The target is elongation factor Tu, the bacterial protein that delivers aminoacyl-tRNAs to the ribosome, represented here by part of its chain. The binding site is a surface of beta strands bordered by loops and a short helical stretch, and the binder is a 125-residue nanobody.

Target sequence: MLRGTKREEVERGQVLAKPGSITPHTHFTGEVYVLSKEEGGRHTPFFNNYRPQFYFRTTDVTGAIELPKDKEMVMPGDNVTITVKLIAPIAMEEGLRFAIREGGRTVGAGVVSKIIE

Starting nanobody: QVQLVESGGGSVQAGGSLRLSCVASGDTDSVNEFGWFRQAPGKEREGVAALDTGSGSTYYADSVKGRFTVSLDNAKNTVYLQMNSLKPEDTALYYCAALVFGYDSSGRIKVKRYWGQGTQVTVSA

Predicted structure:
Amino acid sequence: MLRGTKREEVERGQVLAKPGSITPHTHFTGEVYVLSKEEGGRHTPFFNNYRPQFYFRTTDVTGAIELPKDKEMVMPGDNVTITVKLIAPIAMEEGLRFAIREGGRTVGAGVVSKIIE
Amino acid sequence: QVQLVESGGGSVQAGGSLRLSCVASGDTDSVNEFGWFRQAPGKEREGVAALDTGSGSTYYADSVKGRFTVSLDNAKNTVYLQMNSLKPEDTALYYCAALVFGYDSSGRIKVKRYWGQGTQVTVSA
Repeated sequence: MLRGTKREEVERGQVLAKPGSITPHTHFTGEVYVLSKEEGGRHTPFFNNYRPQFYFRTTDVTGAIELPKDKEMVMPGDNVTITVKLIAPIAMEEGLRFAIREGGRTVGAGVVSKIIE
Repeated sequence: QVQLVESGGGSVQAGGSLRLSCVASGDTDSVNEFGWFRQAPGKEREGVAALDTGSGSTYYADSVKGRFTVSLDNAKNTVYLQMNSLKPEDTALYYCAALVFGYDSSGRIKVKRYWGQGTQVTVSA
């Protein structure tokens, strides 16, 4: 299953004896698919330092996107590896799914591939 | 494969309310997000509201915040859009949409979005 969160906590025993497995972070890389216009995504490409909302579980947070050095822009319909700096920390772990949102719609889908800090 | 059928559109005076319904069928357990989009004549389709199926969290376009509410009845596989305090600028063809996350044959993340046929909402002054 690609979603990592349930409506209720499931940790101990089920569920909640716990490992303390995820911690707050602001800086990560993600593997992202950018939705095409026909999929309800952006109509135009985006560039370095694009600042959409990143949606994790129940929380939106703004983050700045850094593109790979060899990439000037990302077109709708592309898969891309991005680096993200969030304006506030979010509990995350590698493999955590997120959405990229803009104005009431999802414009990208991704997974945390590497946590930087 | 997800099929979506909208209903509940119609004509209403400004200030009125409508509730749109969207019945989902097929592989509905795989849907990650239900959403509502709208398209007015001569304009681009825009996102209106969405609901994350895992968390139940909702989000809205600024133009409809506080007036529209999206909700999901899991038992009926039906997503609703309650539209209150309607304005003439809300006139549009409203589409239900379902977003499914997946992977392509090379393991890259992809999405599929399924669309309904649309239901017309007309708000007169």

Every binding label here rests on scoring the interface of a predicted structure, so structures and outcomes alike are computed, not measured. Numbering is sequential along each chain, not by an antibody scheme.

At the start, the nanobody's CDR3 loop lies across target Tyr33, Leu35, Thr106 and Ala109. CDR2 faces target Tyr55, Arg101 and Gly104, CDR1 reaches target Arg101 and Thr106, and the framework meets the target between Lys37 and His43. Each candidate adds one substitution to the parent, meaning the best design so far, and is judged against it.

We begin with p.Ala50His, in CDR2. The predicted call is reduced binding. Binder Ala50 has no stable contact with the target, and with histidine there the complex cannot be placed with confidence. That leaves no reliable contacts to interpret, so we can say only that this substitution fares poorly in this parent, which stays as it is.

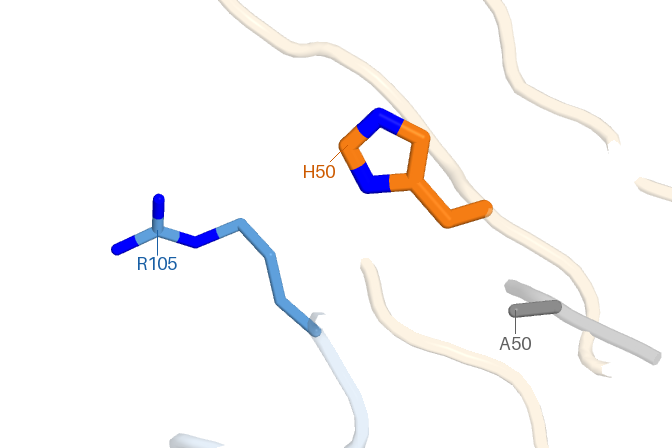
The p.Ala50His substitution near target Arg105, with the old side chain gray, the new one orange and target residues blue. In every panel, a dashed line is a polar contact in that particular model; the discussion ignores those that don't recur across predictions.

For binding to the target, p.Tyr59Asn in CDR2 is predicted to be beneficial. Binder Tyr59 rests against target Arg101 and Gly104. Asparagine keeps the Arg101 contact and hydrogen-bonds to the backbone of Gly104, although binder Ser57 loses its hydrogen bond to target Tyr55. Glycine leaves its backbone accessible, so a compact amide plausibly suits this loop better than a bulky ring. This candidate becomes the parent.

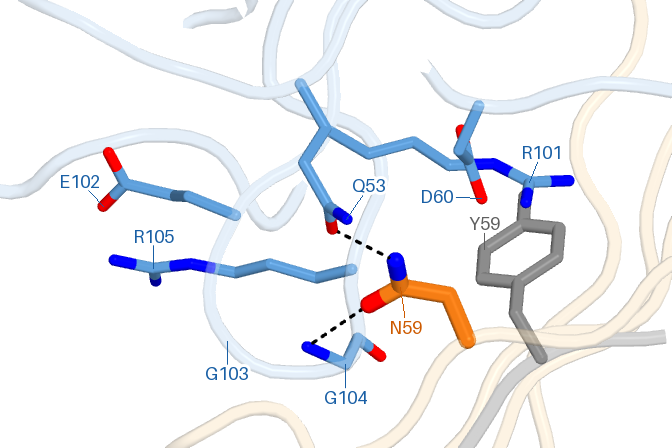
The p.Tyr59Asn substitution with target Arg101, Gly103, Gly104 and Arg105.

The p.Asp27Ile variant, in CDR1, is expected to bind worse and is dropped. Binder Asp27 forms a salt bridge with target Arg3, whereas isoleucine finds no lasting partner. The hydrogen bond from binder Asn59 also moves from the backbone of target Gly104 to that of Gly103. Losing the charge pair is the simplest explanation.

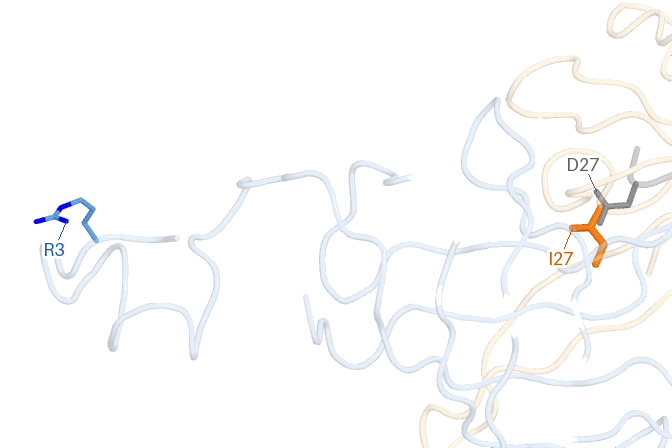
The p.Asp27Ile substitution with target Arg3.

Next is p.Phe101Tyr, in CDR3, with no predicted effect on binding. Binder Phe101 lies against target Ala109, while tyrosine only grazes Ala99, Thr106 and Ala109. Binder Ser55 loses a hydrogen bond to the backbone of target Arg57, and binder Ile109 leaves target Tyr33. The added hydroxyl finds no partner, and the parent is retained.

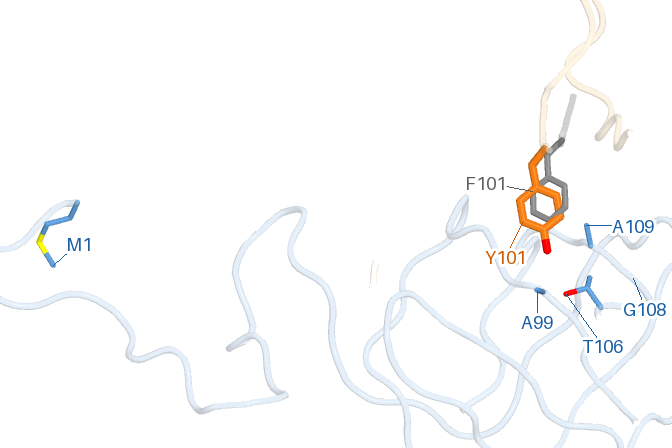
The p.Phe101Tyr substitution with target Ala99, Thr106 and Ala109.

In CDR3, p.Ile109Leu is computed to be detrimental to binding. Binder Ile109 nestles against target Tyr33, Ala109, Gly110 and Val111, and its backbone hydrogen-bonds to target Asn79. Leucine keeps only Tyr33 and Ala109, and neighboring binder Arg108 also loses touch with target Asn79. The two side chains are equal in size but branch at different carbons, which suggests that shape matters here as well as hydrophobicity.

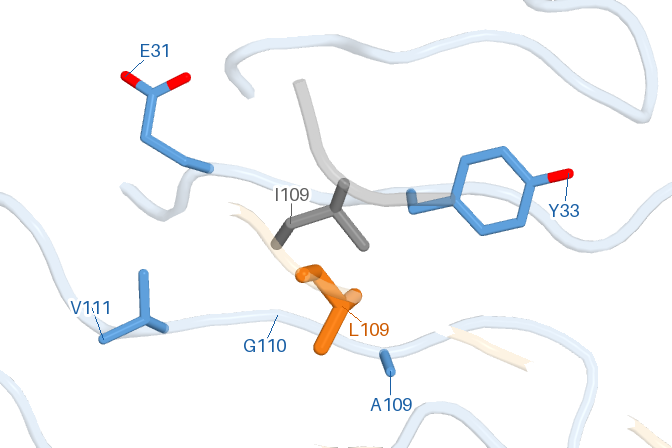
The p.Ile109Leu substitution with target Tyr33, Ala109, Gly110 and Val111.

The p.Asp52Ser variant, in CDR2, brings neither predicted gain nor loss, and is not kept. Binder Asp52 touches target Tyr55, and serine adds a hydrogen bond to it. Binder Ser57 gains a hydrogen bond to target Arg101, but those from binder Ser55 to target Arg57 and from binder Ile109 to target Asn79 disappear. The changes appear to cancel.

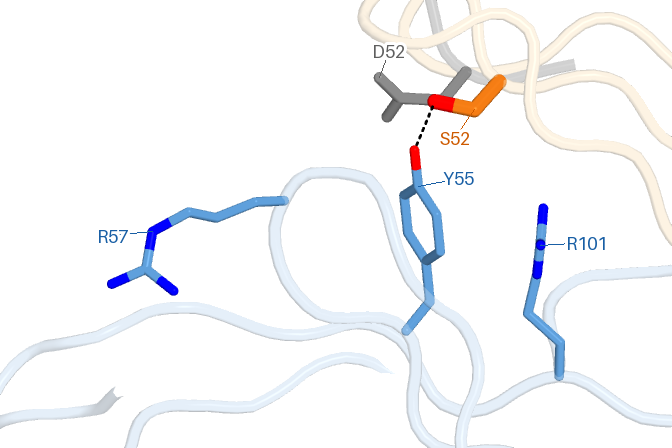
The p.Asp52Ser substitution with target Tyr55, Arg57 and Arg101.

We turn to p.Gly54Lys, also in CDR2, and the predicted call is unchanged binding. Neither glycine nor lysine holds a contact with the target. The long, charged side chain seems to be tolerated without contributing, so the parent stands.

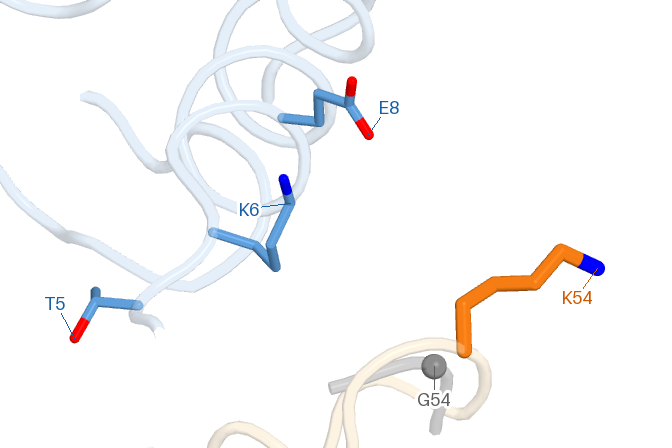
The p.Gly54Lys substitution with target Thr5, Lys6 and Glu8.

For binding, p.Arg108Trp in CDR3 is predicted to be detrimental. Binder Arg108 leans on target Asn79, and tryptophan spreads over Glu31, Val32, Asn79 and Val80. Next door, binder Ile109 picks up target Arg97 but loses its backbone hydrogen bond to target Asn79. The ring may nudge the loop out of position, showing that broader contact need not mean a better fit.

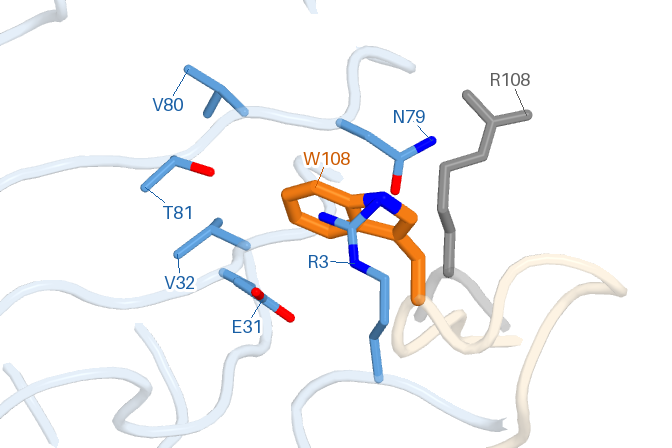
The p.Arg108Trp substitution with target Glu31, Val32, Asn79 and Val80.

The p.Ile109Phe variant is expected to bind worse and is set aside. Phenylalanine preserves this CDR3 position's backbone hydrogen bond to target Asn79 and its contacts with target Ala109 and Gly110, but gives up Tyr33 and Val111. Binder Asn59 also leaves target Arg101. Like leucine, it covers only part of isoleucine's footprint, again pointing to a preference for that beta-branched shape.

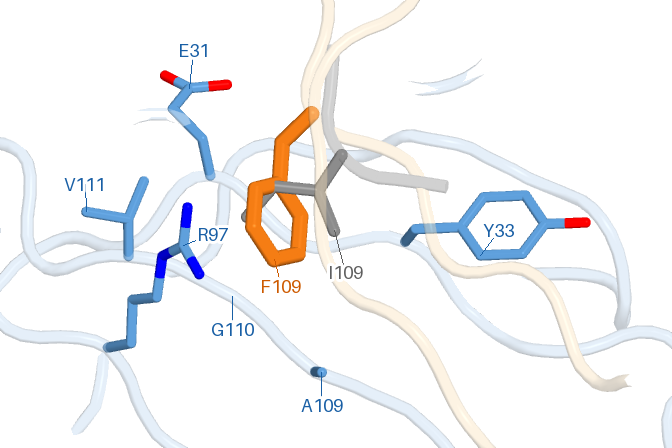
The p.Ile109Phe substitution with target Tyr33, Ala109, Gly110 and Val111.

Now consider p.Val31Glu, in CDR1, where the predicted call is sharply reduced binding. Neither residue makes a lasting contact with the target, and the only loss is between binder Ile109 and target Val111. The contacts do not explain so large a drop. Valine might help support the nanobody's own loops, but that is conjecture.

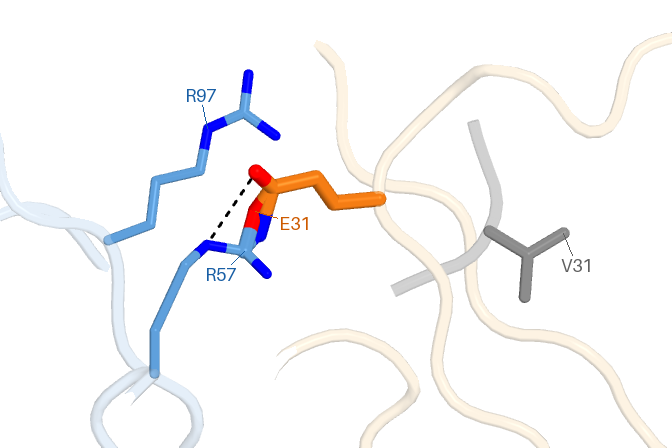
The p.Val31Glu substitution with target Arg57 and Arg97, the old binder laid onto the new pose.

In CDR2, p.Ser57Trp is computed to be strongly detrimental to binding. Binder Ser57 sits against target Tyr55, and tryptophan reaches Asp60 as well. Binder Asp52 gains a salt bridge with target Arg101, but binder Asn59 loses both its contact with that arginine and its hydrogen bond to target Gly104. The indole probably crowds this polar corner at the expense of Asn59.

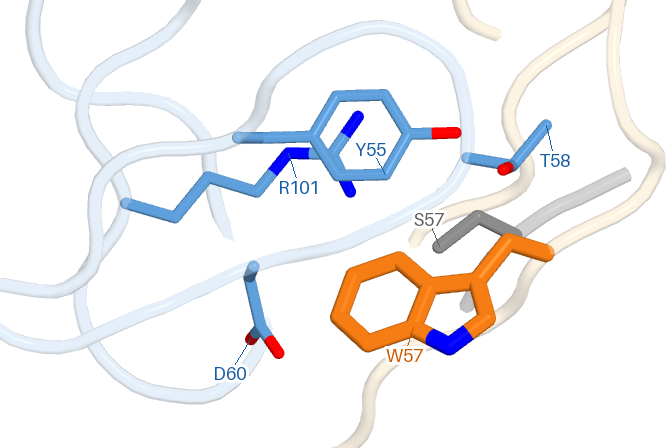
The p.Ser57Trp substitution with target Tyr55, Asp60 and Arg101.

The p.Thr28Tyr variant, in CDR1, is predicted to bind about as well as the parent and is not kept. Neither threonine nor tyrosine engages the target, so the aromatic ring apparently has nothing to work with.

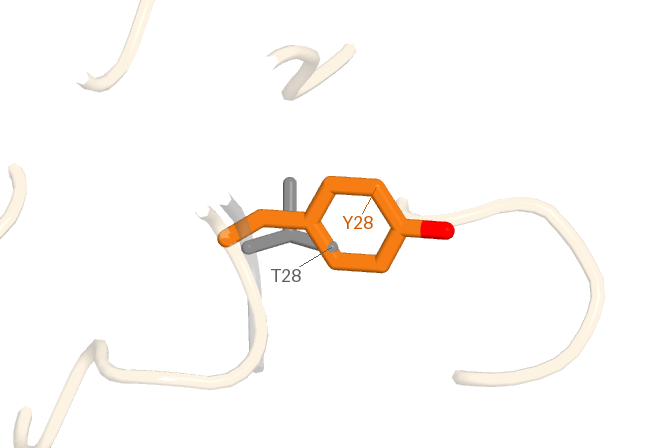
The p.Thr28Tyr substitution, with no target residue close enough to draw.

We return to p.Ala50His, now on the parent carrying Asn59, and the predicted call is enhanced binding. Binder Ala50 only brushes target Gly104, whereas histidine settles against Gly104 and Arg105, and the pose shifts. Binder Asp52 forms a salt bridge with target Arg101, and binder Glu33 hydrogen-bonds to the backbone of target Thr106. In exchange, binder Ser55, Ser57 and Asn59 give up contacts with target Arg57, Tyr55 and Arg101, respectively.

This candidate differs from the earlier histidine variant only at binder position 59. Replacing the tyrosine may have made room for the imidazole, though the earlier pose is too uncertain to confirm that. A substitution's effect can depend on its neighbors, and the design with both His50 and Asn59 becomes the parent.

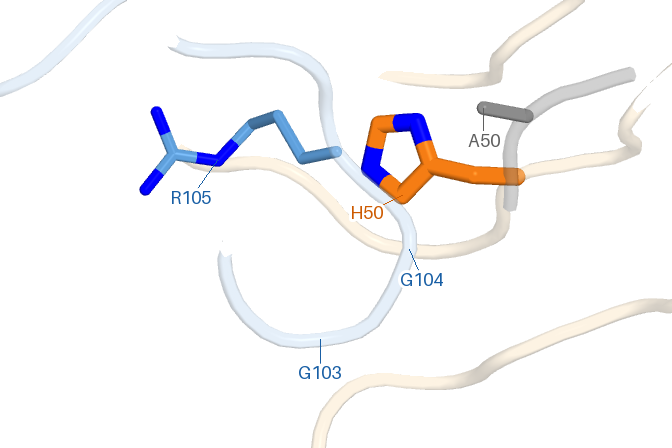
The p.Ala50His substitution with target Gly103, Gly104 and Arg105.

For binding, p.Leu99Arg in CDR3 is predicted to be strongly detrimental. Binder Leu99 presses against target Thr106, and with arginine no trustworthy pose emerges. A long, charged side chain may be hard to bury where leucine fits, but there are no dependable contacts to test that idea.

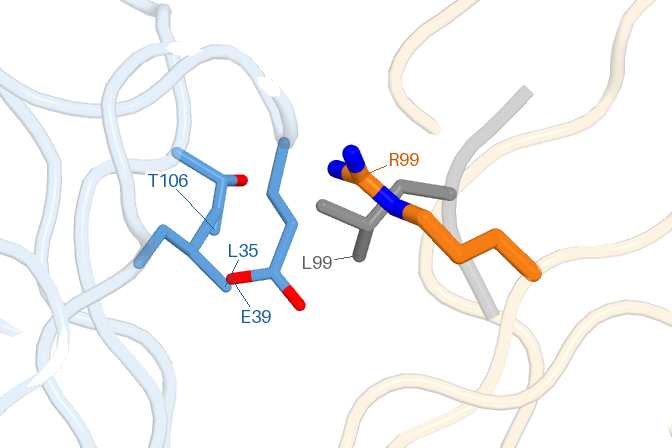
The p.Leu99Arg substitution with target Leu35, Glu39 and Thr106.

The p.Val111Pro variant, in CDR3, is expected to bind better and becomes the parent. Binder Val111 touches target Tyr33 and Leu35, and proline keeps both while reaching target Ala109. In the framework, binder Arg45 gains a hydrogen bond to the backbone of target Glu38. Proline's compact ring likely suits this hydrophobic patch, and its restricted backbone may steady the loop.

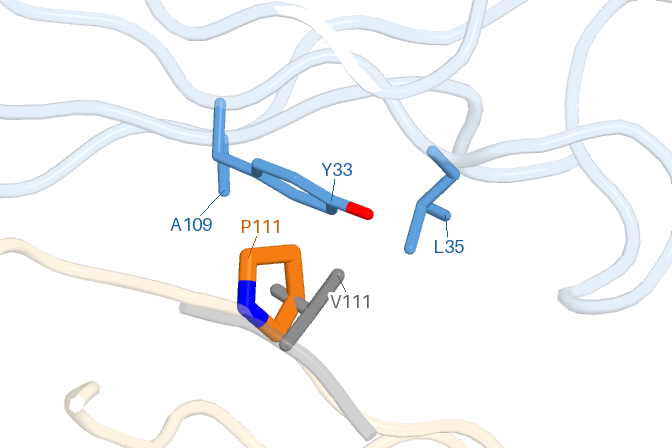
The p.Val111Pro substitution with target Tyr33, Leu35 and Ala109.

Next comes p.Asp52Trp, in CDR2, with a predicted call of greatly reduced binding. In this parent, binder Asp52 hydrogen-bonds to target Tyr55 and forms a salt bridge with target Arg101. Tryptophan lies against target Tyr55 and Ala99 but makes neither bond. Binder Ser55 and Asn59 find new hydrogen bonds, while binder Glu33, Arg45 and Arg113 lose contacts. Since serine is tolerated in an earlier parent, bulk may matter here as well as the lost charge.

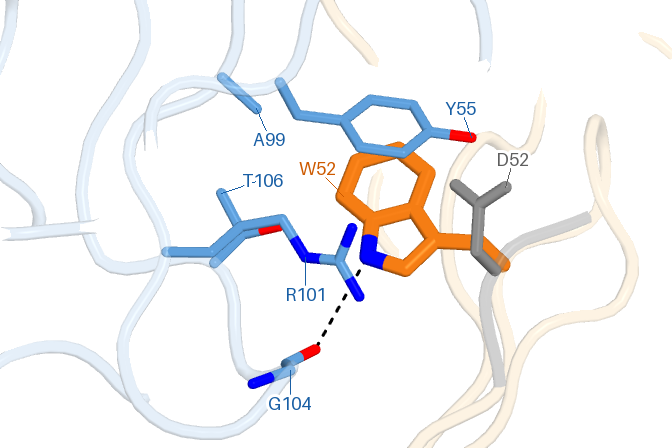
The p.Asp52Trp substitution with target Tyr55, Ala99 and Arg101.

In the same loop, p.Ser55Asn is computed to be neutral for binding. Binder Ser55 skims target Tyr55 and Thr58, and asparagine hydrogen-bonds to the backbone of Thr58. However, binder Arg45 loses its bond to target Glu38, and binder Asp52 fits less closely against target Arg101. This looks like an even trade, and the parent stays.

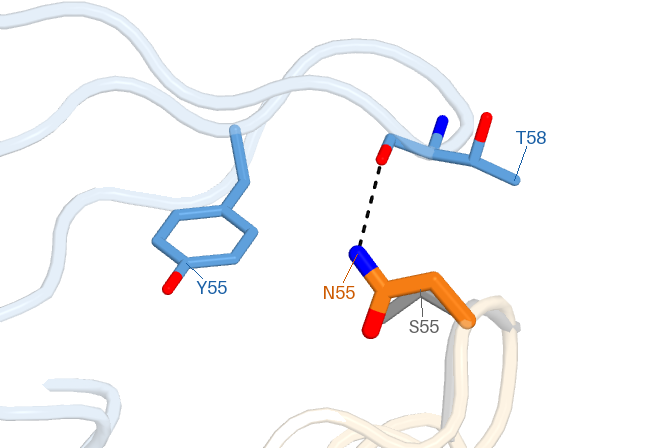
The p.Ser55Asn substitution with target Tyr55 and Thr58.

The p.Lys110Trp variant, in CDR3, is expected to bind worse and is dropped. Binder Lys110 lies along target Tyr33, whereas tryptophan holds no contact. Target Arg97 also exchanges binder Phe101 for binder Tyr103. Lysine's flexible hydrocarbon stem can probably follow the tyrosine ring in a way the rigid indole cannot.

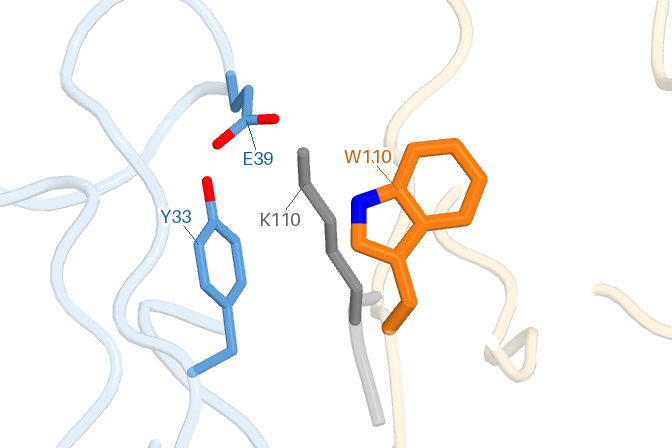
The p.Lys110Trp substitution with target Tyr33 and Glu39.

The best design overall is p.Ala50His/p.Tyr59Asn/p.Val111Pro. It is predicted to bind far better than the starting nanobody, with a confidently modelled interface.

Final nanobody: QVQLVESGGGSVQAGGSLRLSCVASGDTDSVNEFGWFRQAPGKEREGVAHLDTGSGSTNYADSVKGRFTVSLDNAKNTVYLQMNSLKPEDTALYYCAALVFGYDSSGRIKPKRYWGQGTQVTVSA

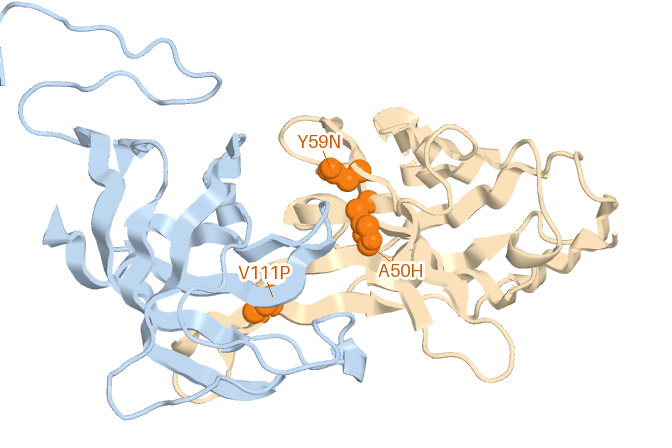
The whole final complex, with the target pale blue, the binder pale orange and the side chains that differ from the start as orange spheres.

On the strands around target Tyr33, Leu35, Thr106 and Ala109, the predictions favor closely fitted nonpolar surface from CDR3: leucine at binder position 99, phenylalanine or tyrosine at 101, isoleucine at 109, the stem of lysine at 110 and proline at 111. Around target Tyr55, Arg101 and the Gly103 to Arg105 stretch, they favor modestly sized polar residues from CDR2: asparagine at binder position 59, histidine at 50 in its company, and aspartate at 52 to pair with the arginine.

The remaining anchors in the model are never varied, so their preferences are untested. Binder Glu33 hydrogen-bonds to target Thr106, while binder Phe37, Glu44, Arg45, Arg113 and Trp115 engage the target between Lys37 and His43.

The predictions argue against tryptophan at binder positions 52, 57, 108 and 110, arginine at 99, glutamate at 31, isoleucine in place of Asp27, and leucine or phenylalanine in place of Ile109. Overall, they favor compact side chains that match the local shape and preserve their neighbors' contacts over added bulk.